The starting design was a 63-residue minibinder of two helices joined by a loop, set against an isochorismatase family hydrolase from Campylobacterales, possibly one domain of that protein.

Target: MLLDTKNTLFVCIDIQERLLPLMAHKDEVIKNANLLLQVAEILGAQSLVSEQYPKGLGKTCEQIKIPQNAKVLEKTSFGIFGDRDMREFIANSGCKTLVIFGIEAHICVLQSVMQAVDLGYECVLAADALSSRNATHQIYALDFFRSLQNDSSKSISVLPSESVVFALLKDSKHTNFKEISALIKSN

Starting design: GSEARKQFRIQSLRLMAEWYEFFAEELIDGMTDKSPEEREEIKQDYEEFAREAREEADELEAQ

In silico complex, binder last:
Amino acid sequence: MLLDTKNTLFVCIDIQERLLPLMAHKDEVIKNANLLLQVAEILGAQSLVSEQYPKGLGKTCEQIKIPQNAKVLEKTSFGIFGDRDMREFIANSGCKTLVIFGIEAHICVLQSVMQAVDLGYECVLAADALSSRNATHQIYALDFFRSLQNDSSKSISVLPSESVVFALLKDSKHTNFKEISALIKSN
Amino acid sequence: GSEARKQFRIQSLRLMAEWYEFFAEELIDGMTDKSPEEREEIKQDYEEFAREAREEADELEAQ
């Protein structure tokens, strides 16, 4: 599978101050979300960063390197398409592929993926940038997503974040290959 | 079909309610950057979100 930068929207879901410390794999989420977001910025891809009720759950954690061109939006719906501003941003982005990561895998992420697939988007889940408070819930959510990869009516792929990055680069001759390889090596 | 989507929506609403109830019960006291009044307001918002989600789930189930 190969990805097109101009057709790919990076979607960082709810990596917030009062949620992230509760996650089973918080360090991996930070590391791999930052890899994806830095790659999005280097390649000039669009990014959406969602925040669930930040009045209570806080803003996106300071450890997350939000790209300058990213759109940060708030929601009270669990799925991102339940929020009008997010739905309109995604539609207006012109992107048909969503690279989705964040927390919680079995709640906001799962609902957002199911909504996106129902709307005809291609979804790529960055598996090592997803987590839940309970590691078992994360495993079940990933198993559920993997079970959908065989359904020809749905376009879902479950990949390591590094595989997503190389699917965008495609070739070691890519202009940004050295810079992005250095990020992967230091990750 | 449409019954499967309805059941998914009901389950999602009830999970959402439990999620907010957890935060209303467990996270409020740790908000040292918030006044007691602000903490109570946030707790009431969580409880309202949970109540609204359960009401919607119950309405869908009754259909």

The binder's first helix laid Trp19, Tyr20 and Phe23 against a largely hydrophobic target surface that included Leu19, Leu57, Phe78 and Ile107. Its second helix covered the target's Tyr53, Lys55 and Gly56, and its loop reached the target's Arg18. All structures and binding outcomes described here are computational estimates, and none has been measured.

In the first trial, the R5Q+F8G+L15V+G30F variant was predicted to bind far worse than the starting design. It could not be placed reliably on the target. In the original pose, binder Arg5 formed a salt bridge with target Asp118, while Phe8 and Leu15 lay against target Leu110 and Ile107. Removing a charge and shrinking hydrophobic side chains may have loosened the first helix, although the added bulk at position 30 could also have contributed.

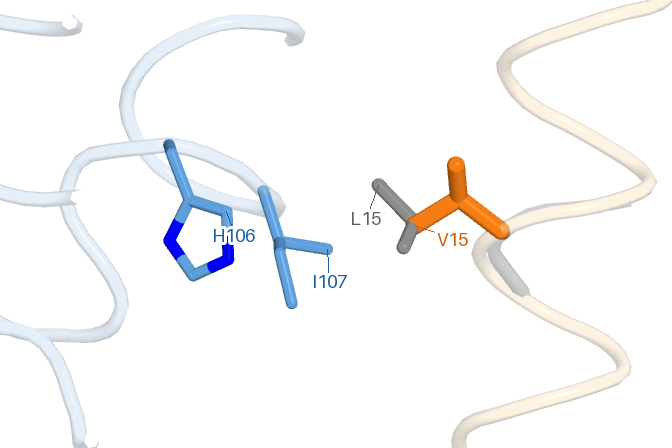
L15V overlaid on the earlier design's pose near target His106 and Ile107, with the old side chain gray, the new one orange and target residues blue. Here and below, any dashes link polar atoms that lie close in one sampled model; the text follows the consensus of the predictions, so the two can differ.

The predicted effect of Y20W, also in the first helix, was an improvement. Tyr20 had hydrogen-bonded to target Gln52 and rested on Phe78. Tryptophan gave up that bond but packed against Gln52, Tyr53, Leu57 and Phe78, suggesting that the broader ring's coverage was worth more than the hydroxyl. This variant became the current lead.

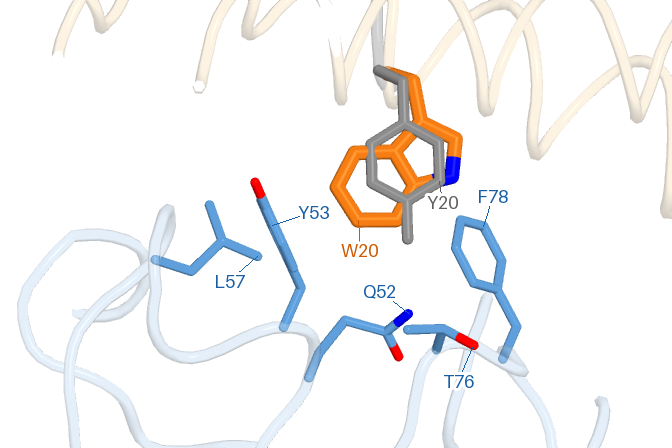
Y20W among target Gln52, Tyr53, Leu57, Thr76 and Phe78.

I42K, in the second helix, appeared to hurt modelled binding severely. Ile42 had lain against target Lys55 and Gly56, and the lysine variant found no dependable pose. A positive charge beside Lys55, replacing a hydrophobic contact, is a plausible cause.

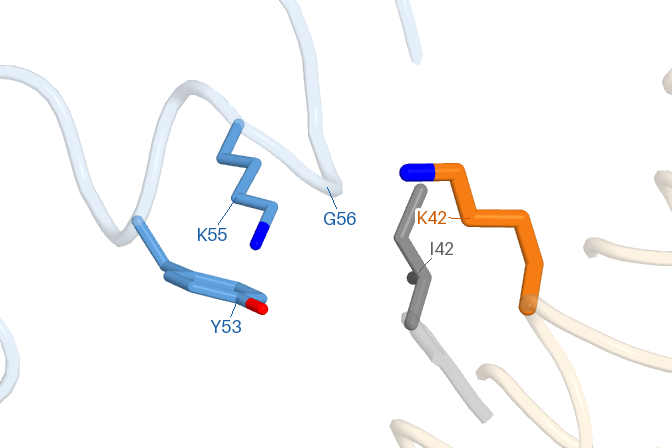
I42K beside target Tyr53, Lys55 and Gly56.

For the M16F+Y46M variant, the interface was predicted to bind better. In the first helix, Phe16 kept methionine's contact with target Phe78 and added Ser77. In the second, Met46 surrendered tyrosine's hydrogen bond to the backbone of target Gly56, but still covered Tyr53 and Gly56 and now reached Leu57. Nearby packing shifted too: binder Trp19 and Trp20 left Phe78, while Ser12 met it. A closer fit may explain the gain, though neither mutation can be credited alone. Both entered the current lead.

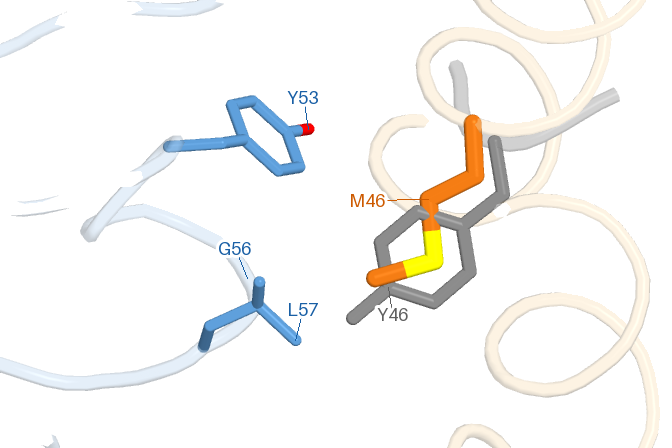
Y46M beside target Tyr53, Gly56 and Leu57.

Judged against the current lead, the computed effect of E41H was neutral. Binder Glu41 had packed against target Lys55 and formed a salt bridge with it, whereas histidine only grazed Lys55 and Tyr53. The bridge was apparently dispensable, perhaps because binder Asp45 also paired with that lysine. Glu41 was retained.

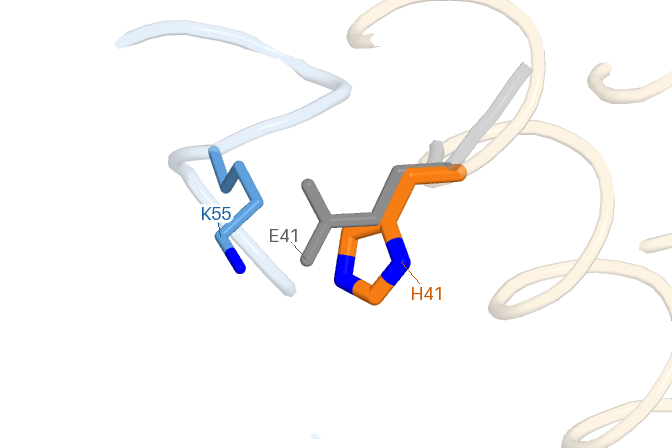
E41H next to target Lys55.

L15P+F22D+I42V+M46V seemed to weaken predicted binding greatly. Pro15 lost leucine's contact with target Ile107, and Asp22 lost phenylalanine's light touch on target Arg133. In the second helix, Val42 no longer reached target Tyr53, and Val46 only brushed it, leaving Gly56 and Leu57. Proline disrupts helices and valine is short, so both helices may have suffered. New target contacts from binder Leu27 did not make up the difference.

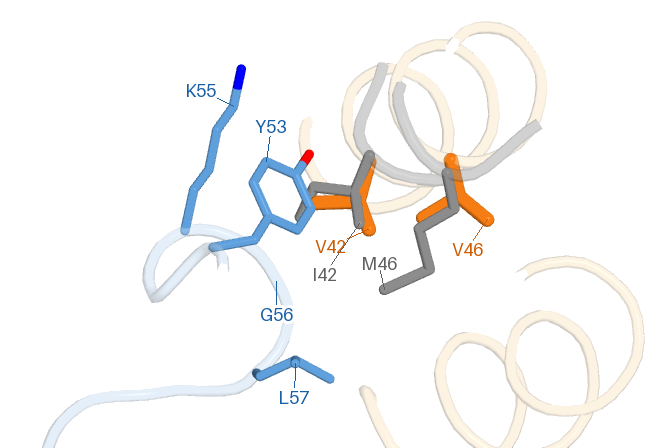
I42V+M46V beside target Tyr53, Lys55, Gly56 and Leu57.

The F16L+D45E variant was expected to bind worse. Leu16 held target Phe78 but lost Ser77, while Glu45 reproduced aspartate's hydrogen bond and packing with target Tyr53 and its salt bridge to Lys55. Binder Leu15 and Glu41 also lost packing. The contacts point toward the missing ring at position 16, although the longer acid could have disturbed its neighbors.

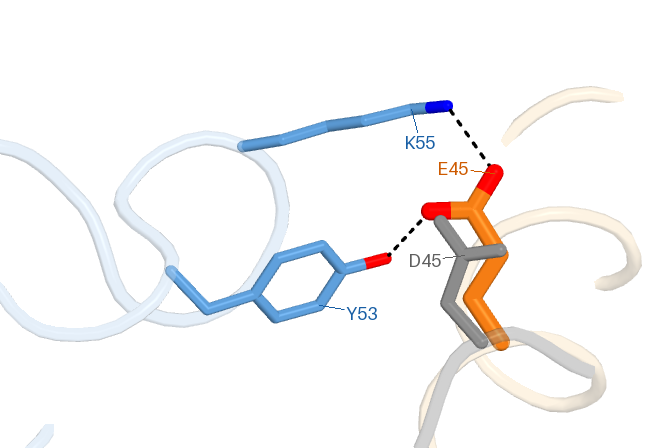
D45E beside target Tyr53 and Lys55.

The effect of I42A+F49Y was a reduction in predicted binding. Ile42 had fitted against target Tyr53, Lys55 and Gly56, but alanine scarcely reached that surface, and binder Met46 slipped off Gly56 and Leu57. Tyr49 kept phenylalanine's contacts with target Tyr53 and Thr76. Lost bulk at position 42 is the likelier explanation, though a cost from the new hydroxyl cannot be excluded.

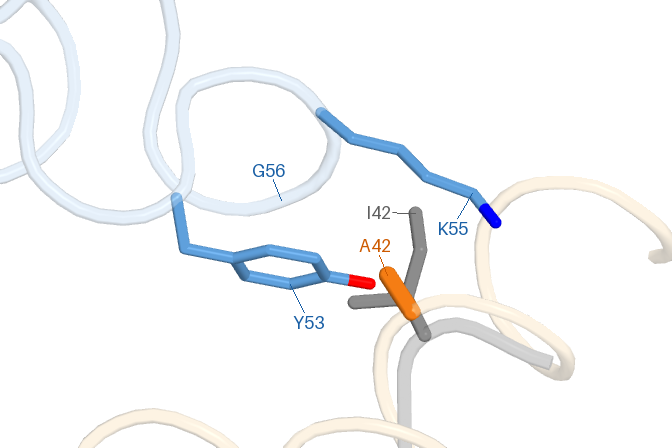
I42A beside target Tyr53, Lys55 and Gly56.

I42L looked neutral for modelled binding. Leucine covered target Tyr53, Lys55 and Gly56 just as isoleucine had. Together with the earlier substitutions, this suggested that the site suited a medium-sized hydrophobic side chain, with some freedom in its branching. The current lead kept Ile42.

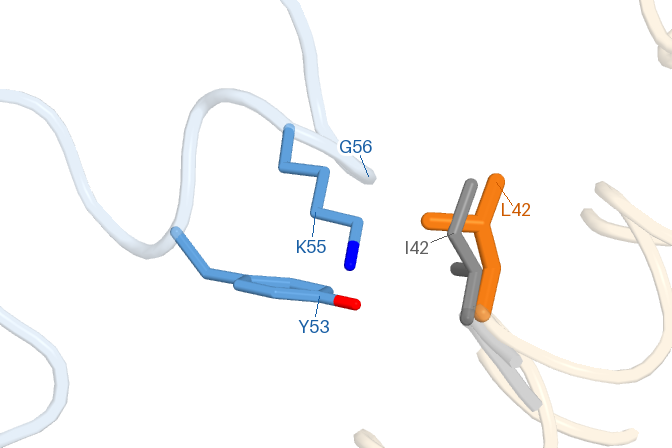
I42L beside target Tyr53, Lys55 and Gly56.

For S12Y+W19F+L27F+I42L, the interface was computed to bind far worse. Binder Trp19 had packed against target Leu19, Gln52, Leu57 and Ile107 while hydrogen-bonding to Glu104. Phenylalanine retained the hydrophobic contacts and picked up Phe78, but lost Gln52 and, lacking the indole NH, the bond to Glu104. Tyr12 gave up serine's contact with target Phe78 and hydrogen bond to Gln111, while Phe27 settled against target Arg18. Since I42L had been tolerated alone, the loss probably arose among the first-helix mutations.

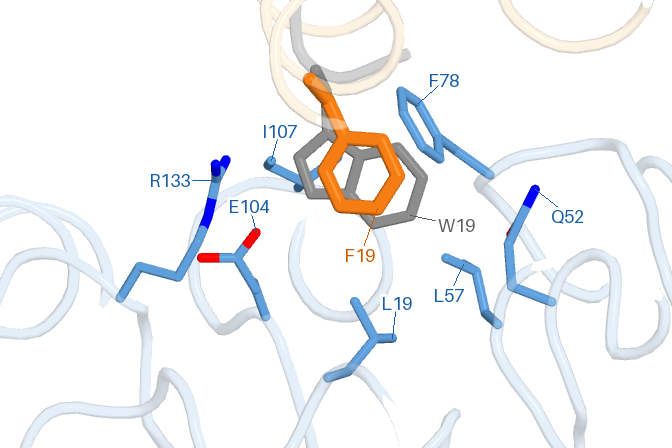
W19F among target Leu19, Gln52, Leu57, Phe78, Glu104, Ile107 and Arg133.

Against the current lead, the predicted effect of S12T was neutral. Threonine lost serine's packing on target Phe78 and its hydrogen bond to Gln111. Binder Phe16 shifted from target Ser77 to Gln111, and both interface tryptophans regained Phe78, which may have compensated. The mutation was not carried forward.

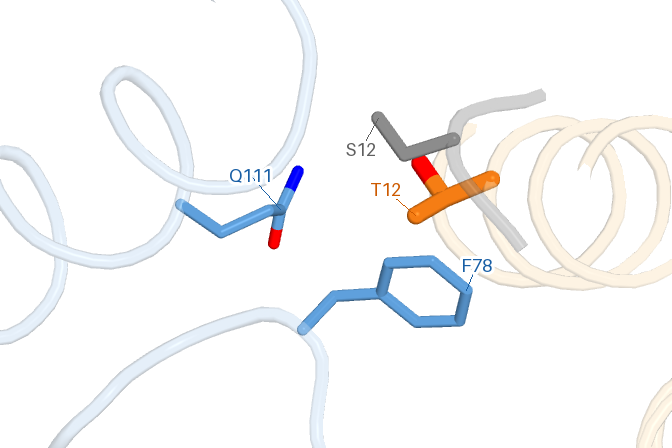
S12T near target Phe78 and Gln111.

R9L+S12G+D29G+E55A appeared to help predicted binding. In the first helix, Arg9 had only skimmed target Gln111, whereas leucine packed against Phe78. Gly12 gave up the hydrogen bond to Gln111 and hardly met Phe78, and binder Phe8 gained target Met114. Binder positions 29 and 55 had no stable target contact before or after. The helix may have settled more closely, but the contacts do not identify the cause. All four mutations passed into the current lead.

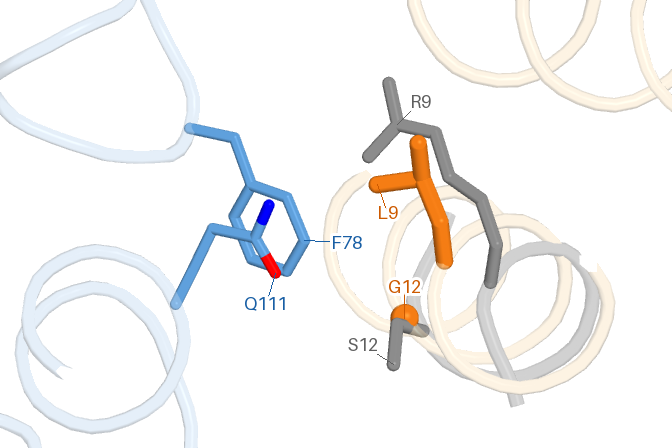
S12G+R9L near target Phe78 and Gln111.

The L9E variant was predicted to bind about as well as the current lead. Glutamate made no lasting target contact, and binder Leu13 also left target Phe78. Leu9 was retained, but its packing on Phe78 seemed unlikely to explain the preceding gain by itself.

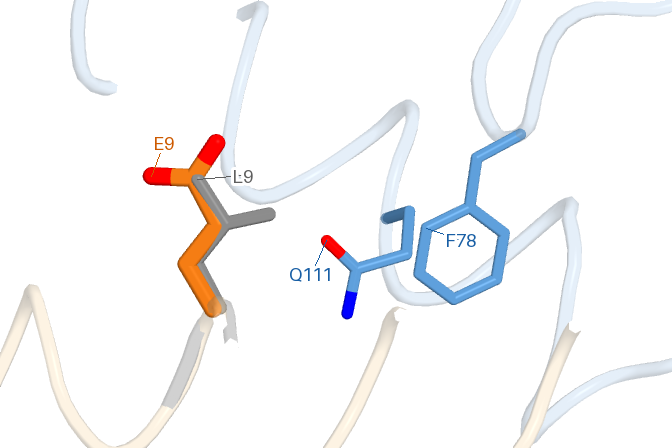
L9E near target Phe78 and Gln111.

The computed effect of R5S+F16M+M31I+F49M on binding was a large reduction. Ser5 could not maintain the salt bridge to target Asp118, and Met16 kept Phe78 without Ser77. In the loop, Ile31 held target Arg18 but lost Gly56, while Met49 preserved the contacts with target Tyr53 and Thr76. Binder Phe8 and Trp20 also lost target Phe144 and Leu57, respectively. Small losses spread across the interface may have added up.

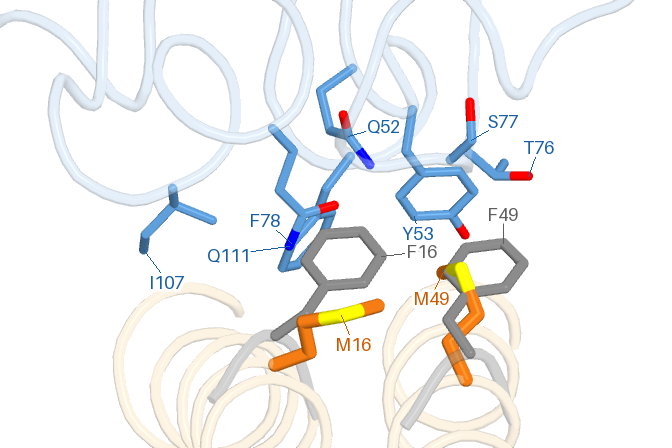
F16M+F49M among target Gln52, Tyr53, Thr76, Ser77, Phe78, Ile107 and Gln111.

F8P+L13N+F23E+E41D seemed to hurt modelled binding badly. Pro8 kept target Leu110 and Phe144 but lost Met114. Glu23 traded phenylalanine's packing on target Leu19, Leu22 and Arg133 for a salt bridge to Arg133. Asn13 stayed on target Phe78 and added a hydrogen bond to Gln111, and Asp41 kept the bridge to Lys55 without the packing. The new polar bonds apparently could not offset the lost hydrophobic surface and any helix distortion from proline.

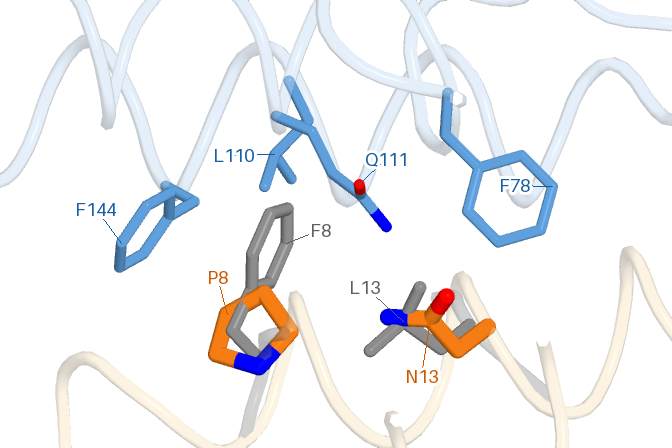
F8P+L13N near target Phe78, Leu110, Gln111 and Phe144, with the old binder overlaid on the new pose.

For the F16V+F22Y variant, the interface was predicted to bind far worse. Val16 touched target Phe78 but not Ser77, Tyr22 drew back from the target Arg133 on which phenylalanine now packed, and binder Met46 lost target Leu57. Valine's small size and poor helix propensity may have mattered, but these modest contact changes do not fully explain so large a drop.

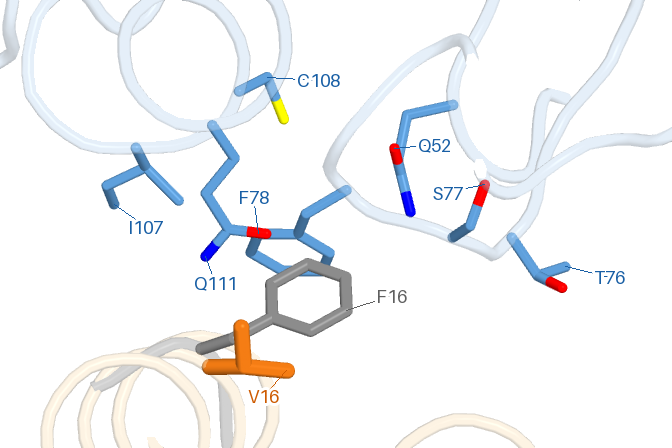
F16V among target Gln52, Thr76, Ser77, Phe78, Ile107, Cys108 and Gln111.

The best design overall carried R9L+S12G+M16F+Y20W+D29G+Y46M+E55A. It had a confidently modelled interface and was predicted to bind far better than the starting design.

Final design: GSEARKQFLIQGLRLFAEWWEFFAEELIGGMTDKSPEEREEIKQDMEEFAREARAEADELEAQ

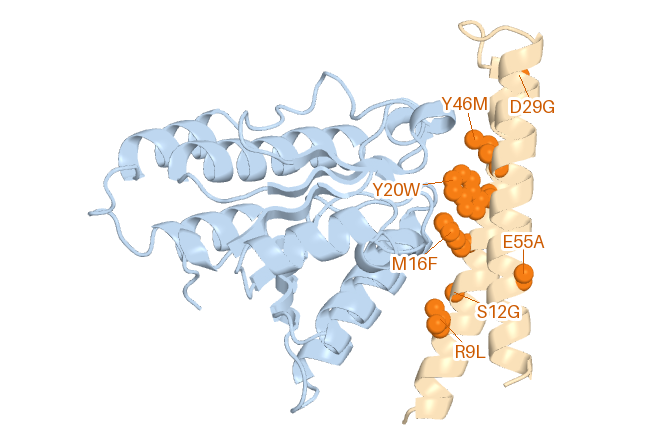
The final complex, with the target pale blue, the binder pale orange and side chains that differ from the start as orange spheres.

Against this target, the predictions favor a first helix rich in large hydrophobic side chains. The clearest preference is for tryptophan over tyrosine at binder position 20, facing target Gln52, Tyr53 and Leu57. Evidence from combined mutations also supports Trp19 with its hydrogen bond to target Glu104, Phe16 on target Ser77 and Phe78, and Phe8, Leu15, Phe22 and Phe23 along the same helix. Every variant that replaced Phe16 was predicted to bind worse, though each carried other mutations.

On the second helix, the predictions favor isoleucine or leucine at position 42 and, less certainly, methionine at 46, covering the target surface from Tyr53 to Leu57. The better designs all kept binder Arg5, Asp33 and Asp45, which finally paired with target Asp118, Arg18 and Lys55, although none was tested alone. Positions 9 and 41 appear tolerant, and position 12 seems content with a small residue. The changes to avoid are a positive charge at position 42 and, on the evidence of combined mutations, proline in the first helix or small or charged replacements for the central hydrophobic side chains.